Designing a minibinder for tRNA-specific adenosine deaminase

The target is a bacterial tRNA-specific adenosine deaminase, an enzyme that converts adenosine to inosine in tRNA. The site lies mainly along a helix near its C-terminus, flanked by an N-terminal helix and nearby loops.

Target sequence: MTDAEDLRWMDAALREAEKAYDLGEVPIGCVIVKDGRCIARGYNQVETLKDATAHAEIIAIGAASSALENWRLSGATLYVTLEPCPMCAGAILNSRISRIVYGSPDTRFGGCGTTIDVIKNNALHAEVQVTGGVKAEECLGIIKAFFMEMRQKKGDSGAKLPKELLS

Starting binder, 68 residues: SRSRYREAAIEAFIILRELAERGASREEMERAVYELFLEYGFSEGEARELAREYLEEYIRMLRARASQ

A model of the two together, with the target as the first chain:
């Protein structure tokens, strides 16, 4: 049961990632679920908002807080297509989210175990469940497609990719 | 096109997963992705480079998951 629900909600997060892709943003999407219902969505908007912190998770957390009229998101599960970075892992802790589900690990900046682990041994002593690898291939594929497309664009109108996203 | 890139990239990683679960060699995995990109209309040079890149990325992902 929980595996099937995780697949369904990650599909919803992937649909958010597709919105980012269509806007020329790195395609990361997020949904927040509580009591079996999606209470918020977000997708990466760093370039659109000119805001280095406008990650899918930050957008979704803000929306969930507004929907519940509460900064505490206790009992919520956050689904995101790419492993949260250290900033977003910290935001998840601050919001009291109970569970993180992510798609692809982030080998460059993953803050939930891949490069550092902000969740384990956190200062709030919060017990946050972390599940990774849910639809990892699809989540990795949409990101790789984005960077493949960016490299194929014409030089005379080419967009400059962020260095932290290039190898 | 955008949909062609997304379809090809996602299908490549799904094929790599299926082959890895079957115990396929790296050579078999790389060739399958190469043939996939050819089918999507990429040139031989592009397909060869993409197949190598996608296989290496898939292996990095697997290593990251195993260390969790």

Nothing here is measured; every structure and outcome is a prediction. Changed positions always belong to the binder, and the residues they contact belong to the target. The starting binder is the first running best.

1. Is a design with R to K at position 2, R to N at 17 and R to H at 60 an improvement over the running best? R2 and R17 form salt bridges with target D22 and E137 respectively, while R60 grazes T107. No, it's a large predicted step backward. No reliable bound arrangement emerges, possibly because charge pairing suffers.

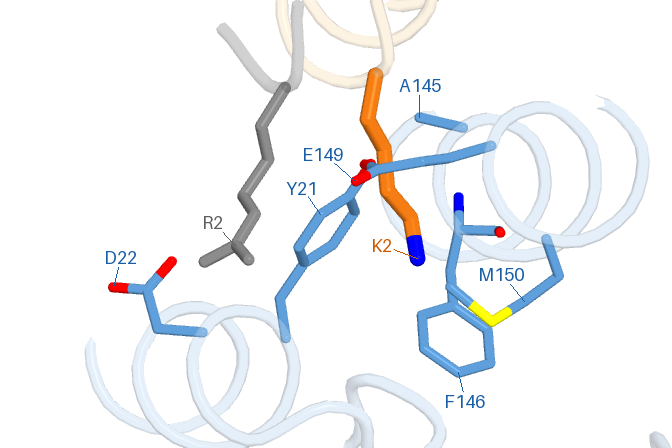
R to K at position 2, overlaid on the earlier pose near target Y21 and D22, with the old side chain gray, the new orange and target residues blue. Each close-up shows one of several predicted models, with close polar atoms joined by dashes; the discussion ignores those that don't recur across predictions.

2. Evaluate I to Y at position 10, F to Y at 13 and E to D at 46: better, worse or equivalent? I10 touches target E138 and G141, F13 covers E137, L140, G141 and K144, and E46 brushes Q152. A much worse binder is predicted. Y10 reaches E18 and I142 but leaves G141, while Y13 keeps the same partners. Extra bulk may disturb the fit between the helices.

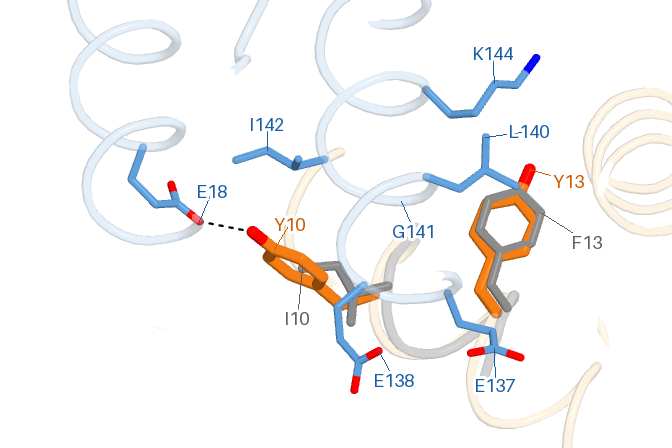
I to Y at position 10 and F to Y at 13, beside target E18, E138 and G141.

3. With A to S at position 64, which rests against target P105, does the design bind more tightly than the running best? No, less tightly, by prediction. S64 still meets P105, but binder R65 loses that contact. A hydroxyl probably suits the nonpolar proline ring less well.

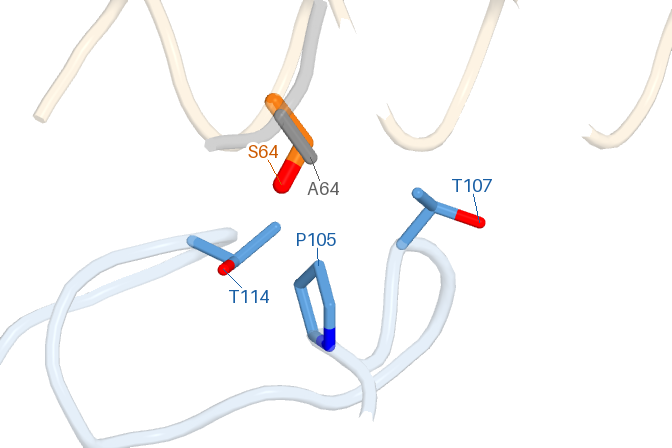
A to S at position 64, beside target P105, T107 and T114.

4. Is R to L at position 6 an improvement? R6 lies against target Y21, I142 and A145 and pairs with D22. No, it's predicted to be on par, and the change is not kept. L6 retains only I142 and A145, suggesting that nonpolar contact can make up for the salt bridge.

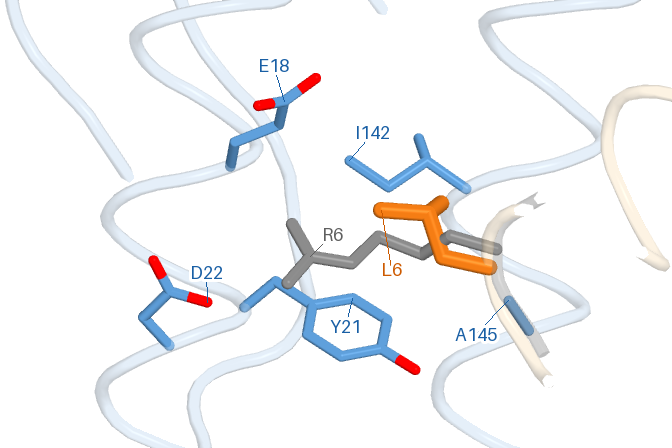
R to L at position 6, near target Y21, D22, I142 and A145.

5. Do Y to A at position 5, R to H at 17 and F to M at 42 make a better, worse or equivalent binder? Y5 touches target M148, E149 and Q152, R17 pairs with E137, and F42 meets M148. The prediction is far worse. H17 hydrogen-bonds to E137, but the binder shifts and neither A5 nor M42 holds M148. Uncovering that methionine may contribute.

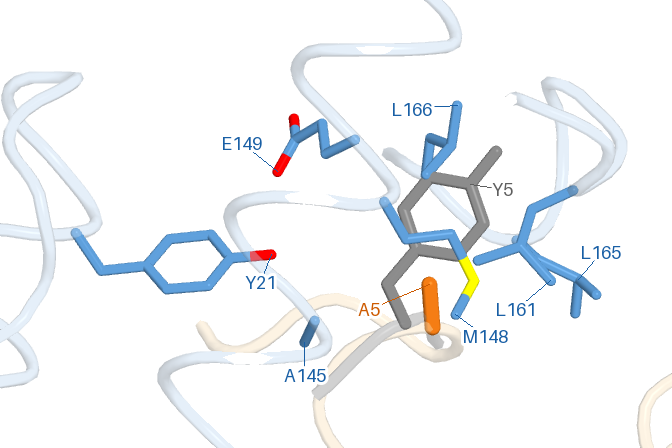
Y to A at position 5, near target A145, M148 and E149.

6. Do E to I at position 46, R to H at 60 and M to K at 61 tighten binding? E46 and R60 skim target Q152 and T107, while M61 nestles among P105, A136, E137 and L140. No, predicted binding is much weaker, with no convincing complex. A charge in M61's largely nonpolar niche is a plausible cause, though it is not tested alone.

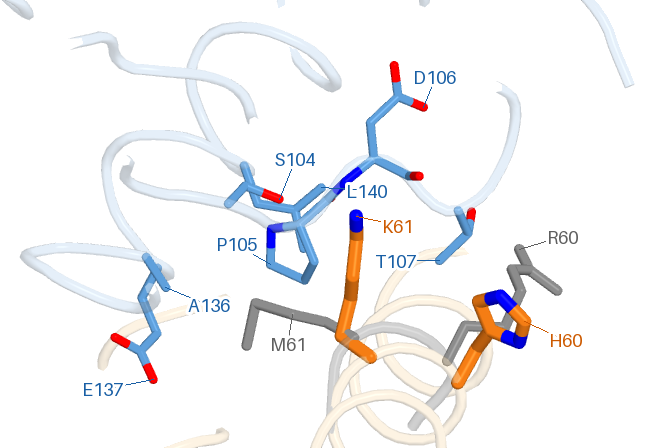
M to K at position 61 and R to H at 60, overlaid on the earlier pose near target P105, T107 and L140.

7. Is I to L at position 14, which contacts target E138, an improvement over the running best? Yes, a predicted improvement, and this becomes the running best. L14 leans against E137. Leucine generally suits a helix better than isoleucine, which may help; the contacts alone do not explain the gain.

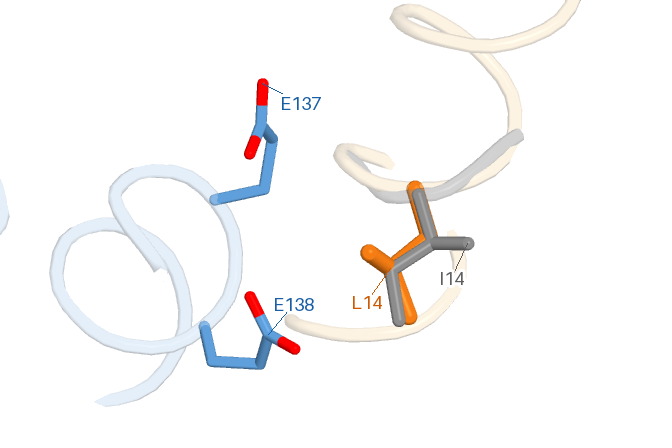
I to L at position 14, beside target E137 and E138.

8. Evaluate F to A at position 13, whose ring spans target E137, L140, G141 and K144: better, worse or equivalent? Worse, as modelled. A13 reaches only E137. Glycine leaves a shallow hollow on the target helix, which a ring probably fills better than a methyl group.

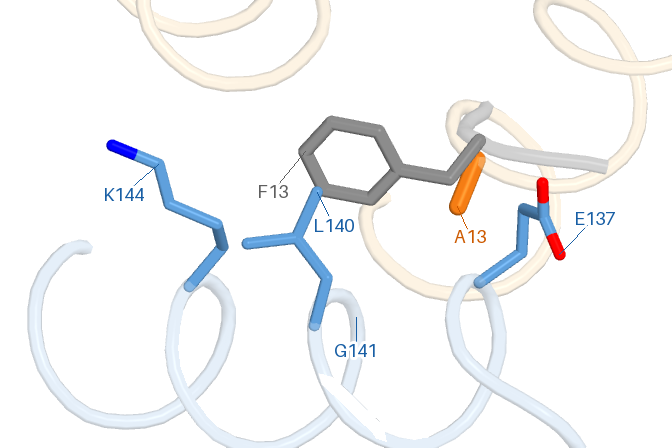
F to A at position 13, facing target E137, L140, G141 and K144.

9. Does a design with R to Y at position 6, L to Y at 50 and Y to R at 54 bind more tightly? R6 now pairs with target E18 and D22 and touches Y21, I142 and A145; L50 meets M148, and Y54 meets K144. No, far less tightly, by prediction. Its placement is uncertain, and repulsion between R54 and target K144 is one possible reason.

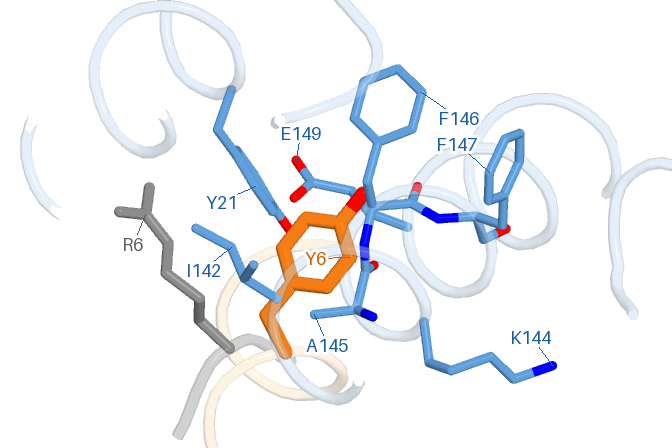
R to Y at position 6, overlaid on the earlier pose near target Y21, I142 and A145.

10. Are Y to K at position 5, R to H at 6 and E to D at 53 an improvement? Y5 covers target M148, E149 and Q152, R6 pairs with E18 and D22, and E53 with K144 and R151. No, they are a large computed step backward. K5 still reaches M148 and Q152, and H6 touches E18 and I142, but the salt bridges at 6 and 53 vanish. Aspartate may be too short for its partners.

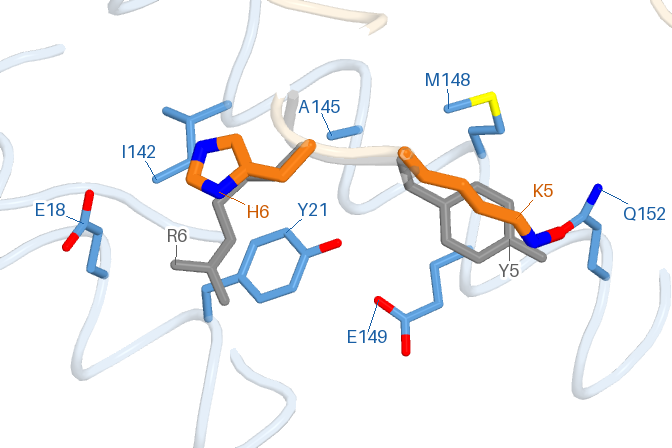
Y to K at position 5 and R to H at 6, near target E18, I142, M148 and Q152.

11. Does I to P at position 10, which sits against target E138 and G141, give a better, worse or equivalent binder? A far worse one is predicted, with no dependable docking. Proline lacks a backbone hydrogen-bond donor and probably distorts the binder's first helix.

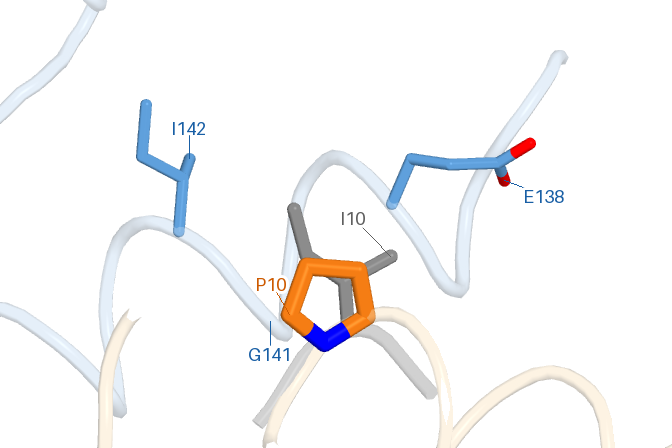
I to P at position 10, overlaid on the earlier pose near target E138, G141 and I142.

12. Do F to H at position 13, E to M at 53 and Y to E at 54 tighten binding? All three original residues touch target K144, and F13 also covers the G141 patch. No, expected binding is much weaker. The binder sits differently, with H13 at T107 and R108, E54 paired with R108, and M53 lacking a steady partner. Together the changes probably dismantle the packing around K144.

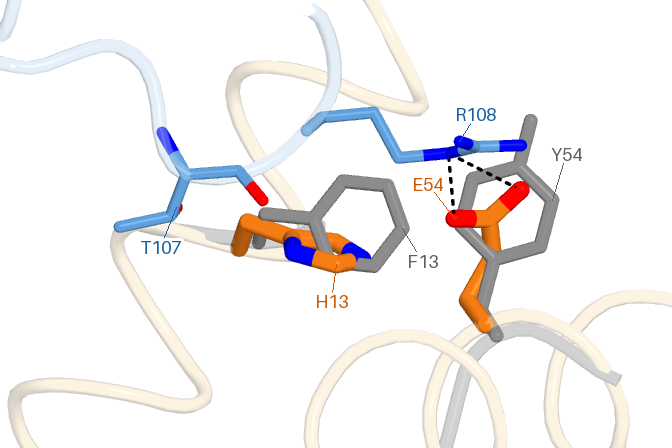
F to H at position 13 and Y to E at 54, near target T107 and R108, with the old binder overlaid on the new pose.

13. Is F to W at position 13, over target E137, L140, G141 and K144, an improvement? No, it's a large predicted step backward. No trustworthy binding mode appears. Tryptophan is probably too large for the space that phenylalanine fills.

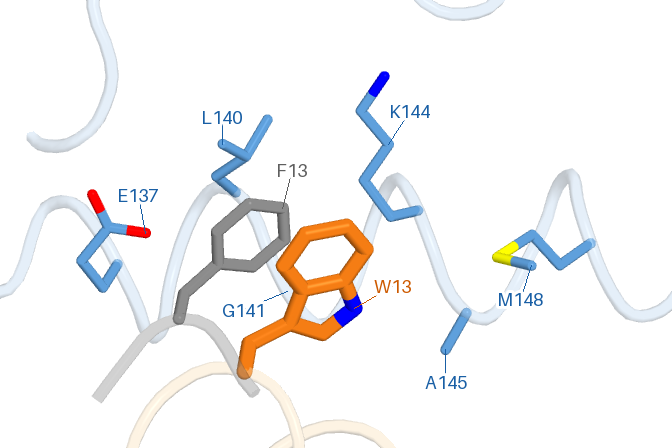
F to W at position 13, near target L140, G141 and K144.

14. Evaluate A to R at position 9, E to Q at 46 and Q to A at 68: better, worse or equivalent? A9 faces target G141 and A145, E46 hydrogen-bonds to Q152, and Q68 to Y102 and T114. Far worse, as modelled, with no clear placement. Arginine may not fit where the helices approach closely, though its effect is not isolated.

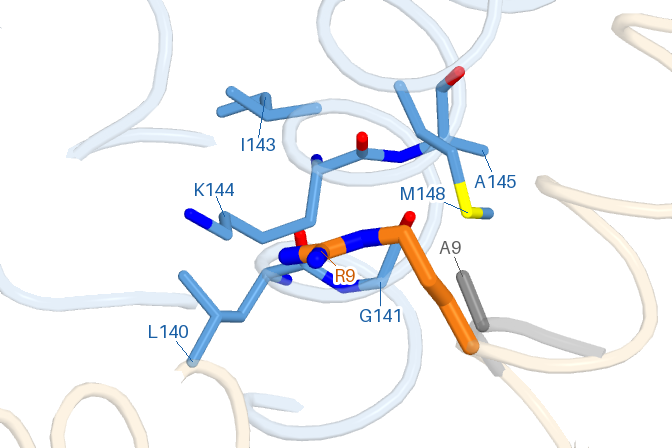
A to R at position 9, overlaid on the earlier pose near target G141, K144 and A145.

15. With S to R at position 3, which only brushes target Y21 and E149, does the design bind more tightly? No, about as tightly, by prediction, so the running best stays. R3 finds no lasting partner and probably faces solvent.

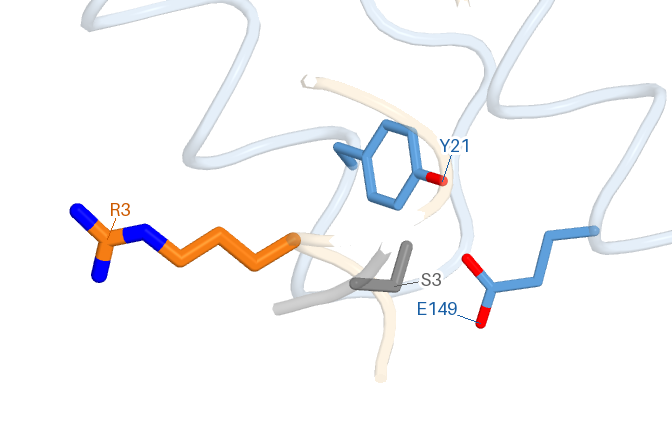
S to R at position 3, near target Y21 and E149.

16. Are R to F at position 6, E to Q at 46 and R to L at 65 an improvement? R6 pairs with target E18 and D22 beside Y21, I142 and A145; E46 hydrogen-bonds to Q152; R65 touches P105 and pairs with E137. Yes, a predicted improvement, and all three enter the running best. F6 lies against E18, Y21, I142 and A145, L65 meets P105 and G133, and Q46 skims Q152. Binder R2 now pairs with both E18 and D22. Better nonpolar packing may explain the gain, but no single change can take the credit.

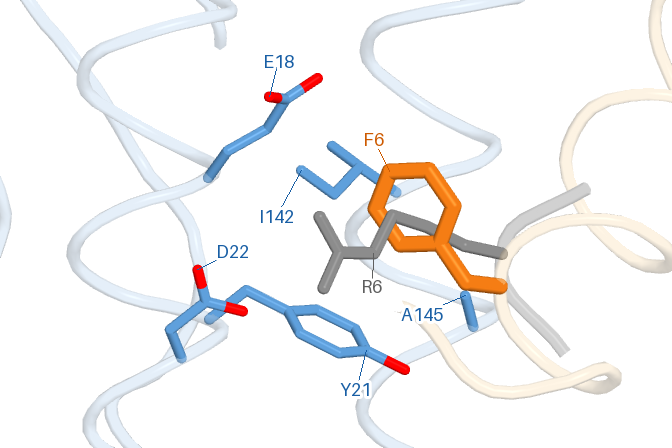
R to F at position 6, among target E18, Y21, I142 and A145.

17. Does R to Q at position 17, now salt-bridged to target E137 and E138, give a better, worse or equivalent binder? A worse one is predicted. Q17 touches and hydrogen-bonds to E137, but a neutral amide probably cannot replace a positive charge beside these acids.

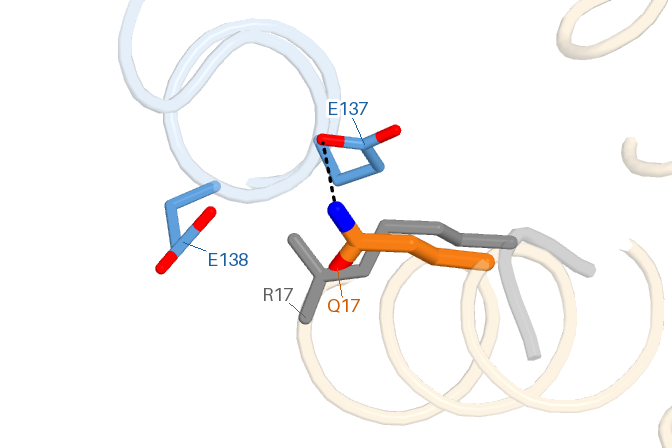
R to Q at position 17, beside target E137 and E138.

18. Do R to N at position 2, F to M at 13 and Y to F at 58 tighten binding? R2 pairs with target E18 and D22, F13 spans E137, L140, G141 and K144, and Y58 touches E137. No, predicted binding is much weaker. F58 keeps E137, but N2 disengages and M13 loses G141 and K144. Both losses may contribute.

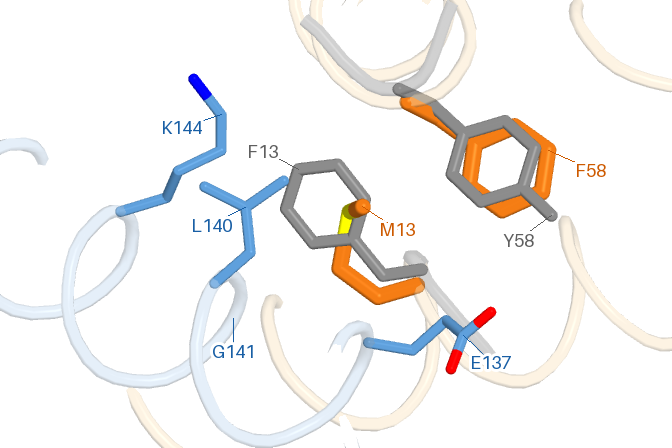
F to M at position 13 and Y to F at 58, near target E137, L140, G141 and K144.

The overall best is design 16, which has a confidently modelled interface and is predicted to bind better than the start. It carries R to F at position 6, I to L at 14, E to Q at 46 and R to L at 65.

Final sequence: SRSRYFEAAIEAFLILRELAERGASREEMERAVYELFLEYGFSEGQARELAREYLEEYIRMLRALASQ

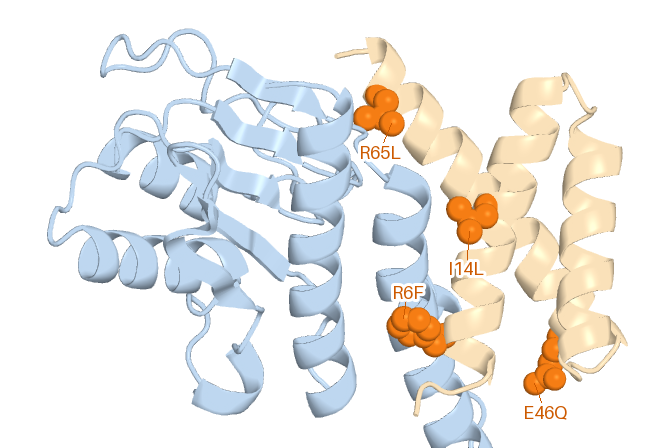
The final complex, with the target pale blue, the binder pale orange and side chains that differ from the start as orange spheres.

The predictions favor an unbroken binder helix fitted closely to the target helix around G141. Phenylalanine suits binder position 13, where both alanine and tryptophan do worse. Leucine is preferred at 14, and a positive arginine at 17 beside target E137 and E138. Alanine suits position 64, against target P105, better than serine.

Evidence from combined changes is less certain. It favors a small residue at binder position 9, isoleucine at 10, and nonpolar side chains at 6, 61 and 65. It also supports keeping the rings at 5, 42 and 54 around target M148, arginine at 2 for target E18 and D22, and glutamate at 53 for target R151. The predictions argue against proline in the first helix and, more tentatively, against bulk at binder position 9 or charge at 54 and 61.